# Swapping side chains on a minibinder against an archaeal MoaD/ThiS family protein

The target, a MoaD/ThiS family protein from Archaea: MQARIVLKMPSGETRELIVKEYGKTIEDILVENNIAPDSVVILKDGKPIPVTEKINDGDSIIAIVAFSGG

The starting binder, 81 residues long: SLTPDARLVFKPDPDDPSYAKVTAIRPDGTTLEGDGVRNPDGTRSAAFLNDDGKTISRFLLRPGRRPVVVTLPKAELDALQ

Structure prediction before any mutation:
Amino acid sequence: MQARIVLKMPSGETRELIVKEYGKTIEDILVENNIAPDSVVILKDGKPIPVTEKINDGDSIIAIVAFSGG
Amino acid sequence: SLTPDARLVFKPDPDDPSYAKVTAIRPDGTTLEGDGVRNPDGTRSAAFLNDDGKTISRFLLRPGRRPVVVTLPKAELDALQ
């Protein structure tokens, strides 16, 4: 399995996270990477999705981080 | 572009209440339609294609916190996909 989450940081930096484990949610990946799930707007295909959505094989997800993690 | 003082009305999808249609009501009474979600911790977010057809405004709403709006060019978001 492989999916990607593109993080857009408040600094303007983008980072790519590759998800290889089956059964992970977006929230799981954010927490693993020290990004607070309540600071992020998650988009897939231009639409927001909840952080509790499971990540599917081939997904490309954008995570807009509104705040630095403090 | 939308500003943080717009009032958002969420209309949850009865089949999946984590998703909603959202109306943003500006202080002058004009509206814009978009899509939104609610997370289990009560955090909501919404996305709106602005009237220019070129930018997307995104709201992040945390309980007890000021709304945050981030506006980016749609082309920039499409390029990240």
């Amino acid at each position: 399995m492989q999916a990607r989450i593109v993080l857009k940081m408040p600094s303007g930096e983008t980072r790519e996270l590759i998800v290889k484990e089956y059964g992970k949610t977006i929230e799981d990946i954010l927490v693993e990477n020290n990004i607070a799930p309540d600071s992020v707007v998650i988009l897939k295909d231009g639409k927001p999705i909840p952080v509790t959505e499971k990540i599917n094989d081939g997904d490309s997800i954008i995570a807009i981080v509104a705040f630095s993690g403090g | 572009s939308l500003t943080p003082d717009a009032r958002l009305v969420f209309k949850p999808d009865p089949d999946d209440p984590s998703y909603a249609k959202v109306t943003a009501i500006r202080p002058d009474g004009t509206t814009l339609e978009g899509d939104g979600v609610r997370n289990p911790d009560g955090t909501r977010s919404a996305a709106f294609l602005n009237d220019d057809g070129k930018t997307i405004s995104r709201f992040l709403l945390r309980p007890g916190r000021r709304p945050v709006v981030v506006t980016l060019p749609k082309a920039e978001l499409d390029a990240l996909q």

The site combined an exposed hydrophobic patch on the target's strands (V6, V41, L43, I62, I64) with the loops beside it, notably P48 to E53, D38 with S39, and A66 with F67. Charged target residues, including R4, K8, D38, K47 and E53, were scattered around it. The binder met this surface mainly with its own strands and a C-terminal helix.

The structures and outcomes here were computed rather than measured, so read every effect on binding as a prediction. Each mutant carried one or more swaps in the binder and was compared with the parent, meaning the best design up to that point.

## 1. L77M

Adding L77M to the binder was predicted to make binding far weaker. L77, on the helix, only grazed target L43, I62 and I64, yet with methionine there the complex could not be modeled reliably. A longer, more flexible chain may have fitted poorly over that patch, but such light contacts hardly explain so large a loss. L77 stayed.

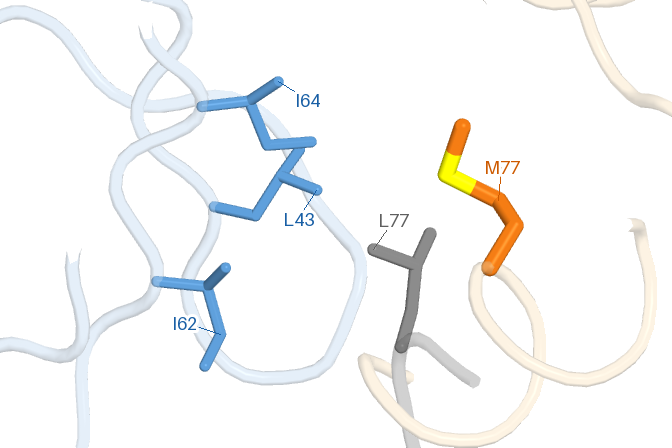
L77M beside target L43, I62 and I64, with the old side chain in gray, the new one in orange and target residues in blue. Each close-up shows one of several predicted models, with close polar atoms joined by dashes; the text goes by what most predictions agree on, which may be fewer bonds.

## 2. L60Y

Checked computationally, L60Y looked like a major downgrade. On strand 5, L60 had rested against target S39, V41 and F67, whereas the tyrosine mutant had no convincing bound arrangement. The likely problem was fitting a rigid ring and its hydroxyl into a space that suited leucine. The swap was dropped.

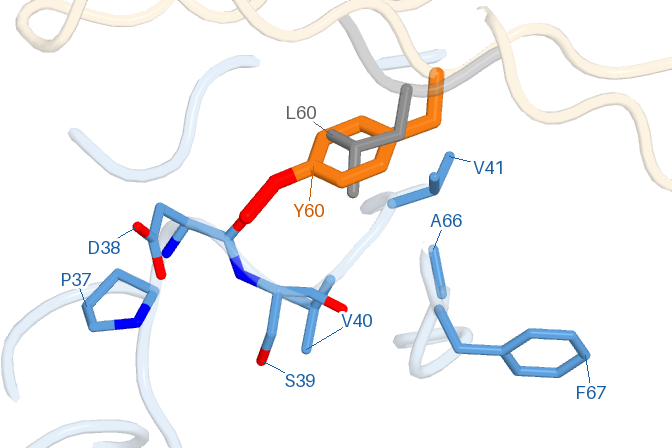
L60Y among target residues including S39, V41, A66 and F67.

## 3. A47E/E76R/L77T

Next to the parent, A47E/E76R/L77T was predicted to bind far worse. Binder A47, on strand 4, had sat against target P48. On the helix, E76 had formed a salt bridge with target K8, and L77 had skimmed the hydrophobic patch.

The mutant's placement was uncertain, and each swap was a plausible culprit. A47E put a charge at a nonpolar contact, E76R set a positive charge opposite a lysine, and L77T removed hydrophobic surface. Their effects could not be separated, and none was kept.

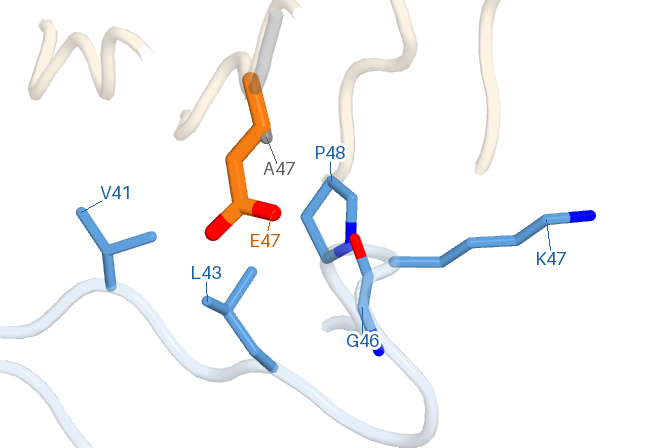
A47E near target V41, L43, K47 and P48, with the mutant overlaid on the parent's pose.

## 4. L72D

Putting L72D into the binder was expected to weaken binding greatly. L72, on strand 6, had leaned on target K8, and no dependable complex emerged with aspartate. An acid beside a lysine sounds attractive, but much of a lysine side chain is hydrocarbon. Leucine probably covered that part in a way the short, charged aspartate could not. The parent stood.

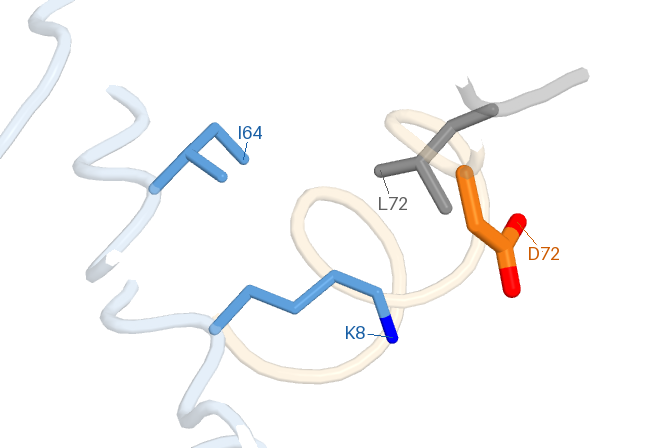
L72D near target K8 and I64, with the mutant overlaid on the parent's pose.

## 5. D35L

Once modeled, D35L looked like a steep downgrade. D35, on strand 3, had lain against target P48, and the leucine mutant could not be placed with confidence. Leucine would ordinarily be a reasonable neighbor for proline, so that contact does not explain the result. D35 was retained.

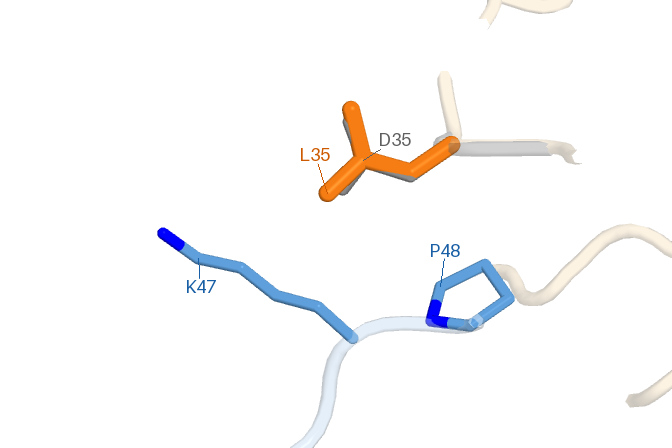
D35L beside target K47 and P48.

## 6. Y19R

Compared with the parent, Y19R was predicted to bind worse. On strand 2, Y19 had done two jobs, covering target I49 and P50 while hydrogen bonding to target E53. Arginine made a salt bridge with that glutamate but gave up the packing. The charge pair apparently did not repay the loss of the ring's contacts, and tyrosine stayed.

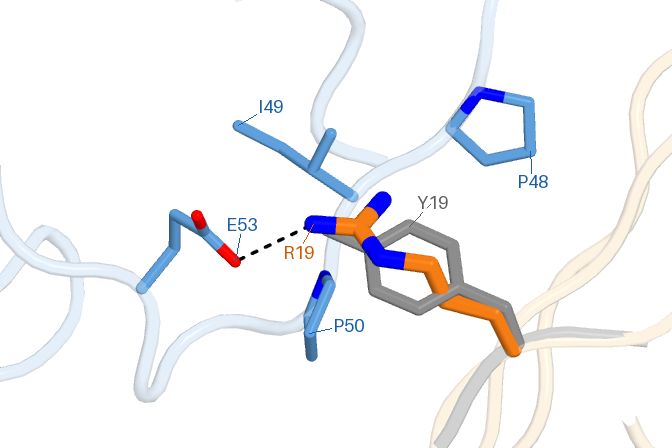
Y19R beside target P48, I49, P50 and E53.

## 7. L80K

Adding L80K was predicted to make binding much weaker. Near the end of the helix, L80 had nestled against target V6 and I62 while its backbone hydrogen bonded to target R4. The lysine mutant gave no trustworthy binding mode. A positive charge was presumably unwelcome on a nonpolar spot with target R4 and K8 nearby. The swap was discarded.

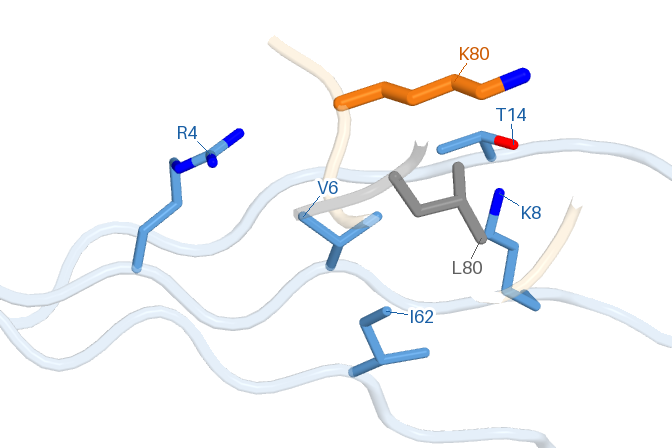
L80K among target R4, V6, K8, T14 and I62.

## 8. G36M/V37H/A47S

In the calculations, G36M/V37H/A47S came out as a large downgrade. All three positions faced target P48: binder G36 brushed it, A47 sat against it, and V37 covered it along with target I49 and P50. How the mutant would sit was left unresolved. Extra bulk and polarity may have spoiled a close fit to this nonpolar loop, though no single swap could be blamed. The parent was unchanged.

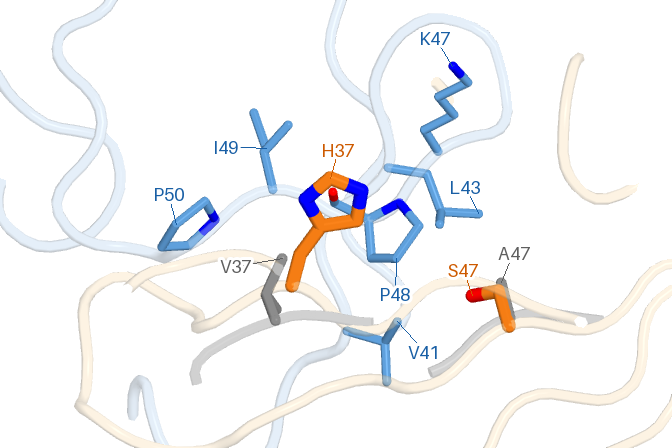
V37H and A47S near target residues including P48, I49 and P50, with the mutant overlaid on the parent's pose.

## 9. L60V

Set beside the parent, L60V had far worse predicted binding. Valine still touched target F67 but lost leucine's contacts with target S39 and V41. Together with L60Y, this suggested that the position was sensitive to shape and reach, since both a larger and a smaller side chain fared badly. L60 remained.

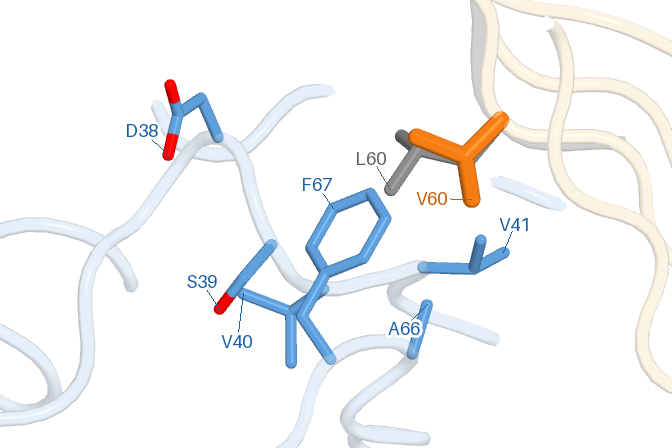
L60V among target residues including S39, V41 and F67.

## 10. S18T

Introducing S18T was expected to make binding weaker. S18, in a binder loop, had only brushed target P50, and threonine made fuller contact with it. Elsewhere, binder V70 gained a contact with target I64, while binder Y19 lost its contact with target I49. Disturbing the neighboring tyrosine may have outweighed the gains, although the contacts pointed both ways. The swap was not kept.

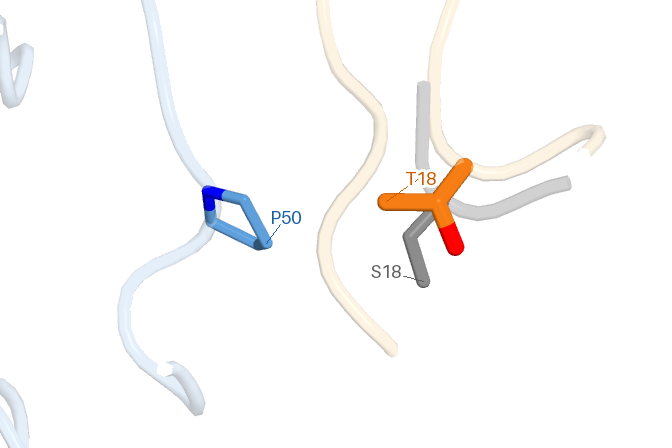
S18T beside target P50.

## 11. D41S

Checked computationally, D41S looked like an upgrade. D41, in a binder loop, had held its negative charge close to target D38. Serine hydrogen bonded to that aspartate instead, and binder T43 gained a hydrogen bond to it too. Replacing a repelling charge with a small, neutral hydrogen bond donor was the likely benefit. This mutant became the parent.

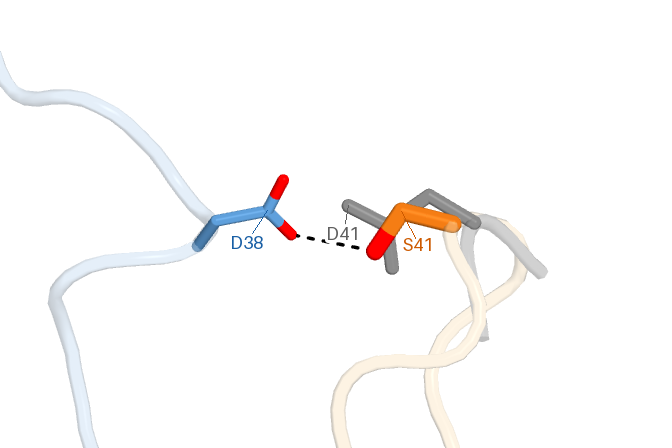
D41S beside target D38.

## 12. D35E/R62L/R65E

Next to the new parent, D35E/R62L/R65E was predicted to bind far worse. Binder E35 kept the contact with target P48 and also reached target K47. Binder loop residue R62 had lain against target D38, whereas leucine there touched target F67. Binder position 65 made no lasting contact either way.

Removing two arginines made the loop more negative, which may have been costly near target D38, but the swaps were not tested separately. The parent kept D41S alone.

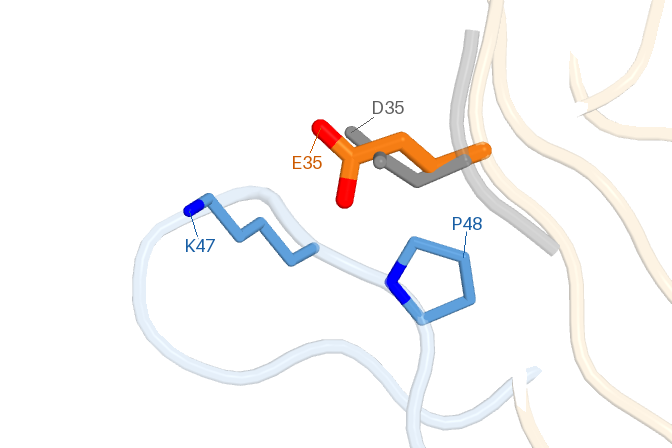
D35E beside target K47 and P48.

## 13. S45A/S57D/R58N

Adding S45A/S57D/R58N was predicted to make binding far tighter. On strand 4, A45 kept serine's contact with target V41, now without a hydroxyl against the valine. On strand 5, R58 had stretched across target V41, L43 and I64, and the shorter N58 kept V41 and I64. Binder position 57 had no persistent target contact before or after.

Binder L60, V68 and V70 all gained contact with target A66, while binder S41 and T43 lost their hydrogen bonds to target D38. One reading is that less bulk, charge and polarity over the hydrophobic patch let the binder's sheet settle closer. The credit belongs to the three swaps as a set, and all were carried forward with D41S.

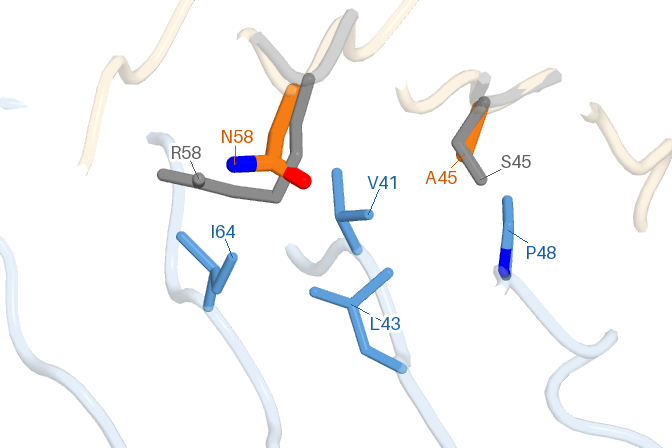
R58N and S45A beside target V41, L43, P48 and I64.

## 14. F59V

Once modeled, F59V looked like a wash. Both side chains at this strand 5 position only grazed target V41. Side chains alternate sides along a strand, so with binder N58 and L60 facing the target, this one probably pointed away. The parent kept F59.

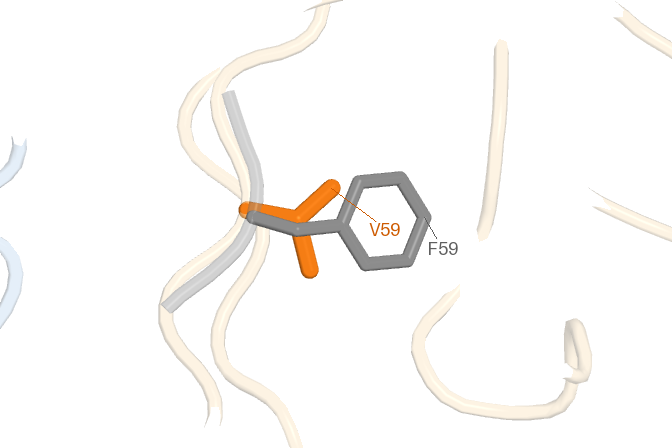
F59V, with no target residue near enough to be drawn.

## 15. L80M

Against the parent, L80M was predicted to bind about equally well. Methionine preserved the contacts with target V6 and I62 and the backbone hydrogen bond to target R4, and it also reached target K8. Given the L80K result, hydrophobic character seemed to matter more here than exact shape. The added contact brought no clear gain, so L80 stayed.

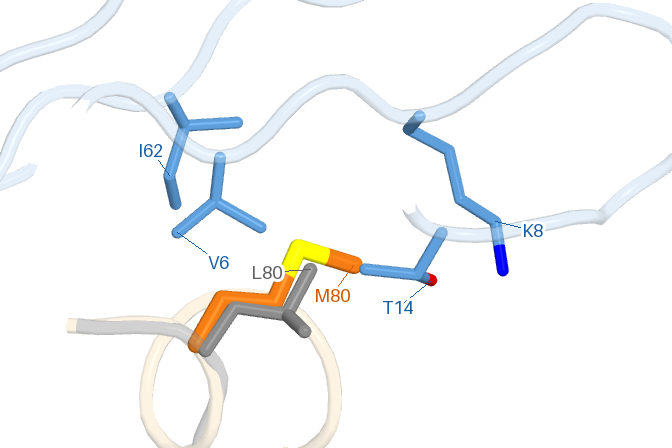
L80M among target V6, K8, T14 and I62.

## 16. S1P/S18A/L80M

Adding S1P/S18A/L80M was expected to leave binding about the same. Binder residue 1 had no stable target contact in either form, and A18 brushed target P50 as serine had. M80 again kept leucine's contacts and added target K8, while binder L77 gained contact with target L43. These small changes seemed to count for little, and the swaps were not adopted.

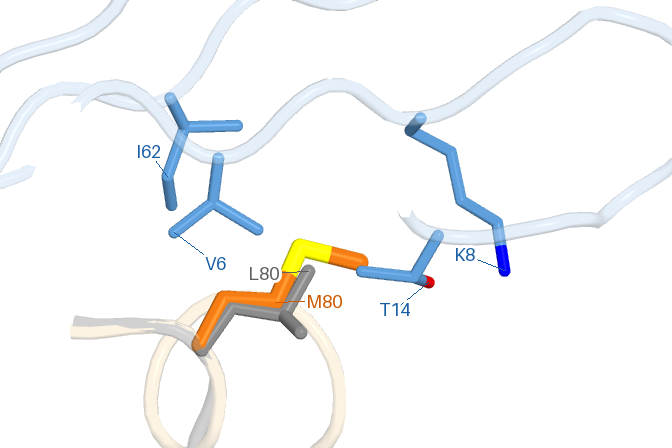
L80M in the triple mutant, among target V6, K8, T14 and I62.

## The best design and what this target wants

The best design was mutant 13, carrying D41S/S45A/S57D/R58N. It was predicted to bind far better than the starting binder, and its interface was modeled with confidence.

Its sequence: SLTPDARLVFKPDPDDPSYAKVTAIRPDGTTLEGDGVRNPSGTRAAAFLNDDGKTIDNFLLRPGRRPVVVTLPKAELDALQ

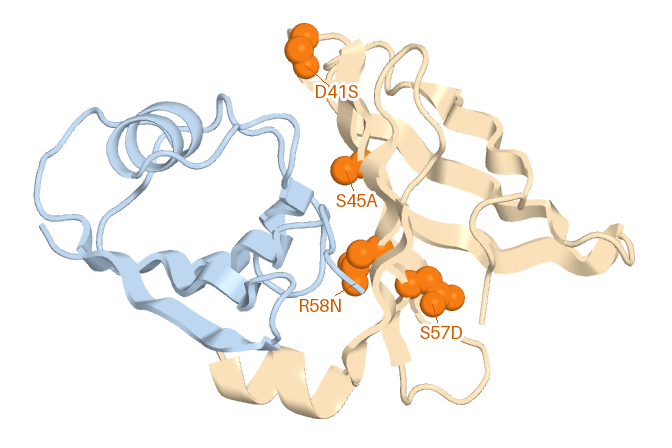
The final complex, with the target in pale blue, the binder in pale orange and the D41S/S45A/S57D/R58N side chains as orange spheres.

At the center, the predictions favored compact, uncharged side chains over target V41 and I64: binder A45 and N58, which arrived together with D57. They favored leucine at binder position 60 over both tyrosine and valine, with V68 and V70 joining it around target A66. Opposite target D38, neutral S41 was preferred to an acid.

Along the target's P48 to E53 loop, the favored binder kept Y19 for both packing and hydrogen bonding, along with D35 and the small nonpolar V37 and A47, though those last two were only changed in combinations. Toward its C terminus, it paired L72 and acidic E76 with target K8, kept L77 against target I62, and covered target V6 and I62 with a hydrophobic residue at position 80, where leucine and methionine did about equally well.

The predictions argued against putting charge in place of binder L72 or L80, trading the Y19 ring for a salt bridge, and assuming that conservative swaps such as L60V, L77M or S18T are harmless.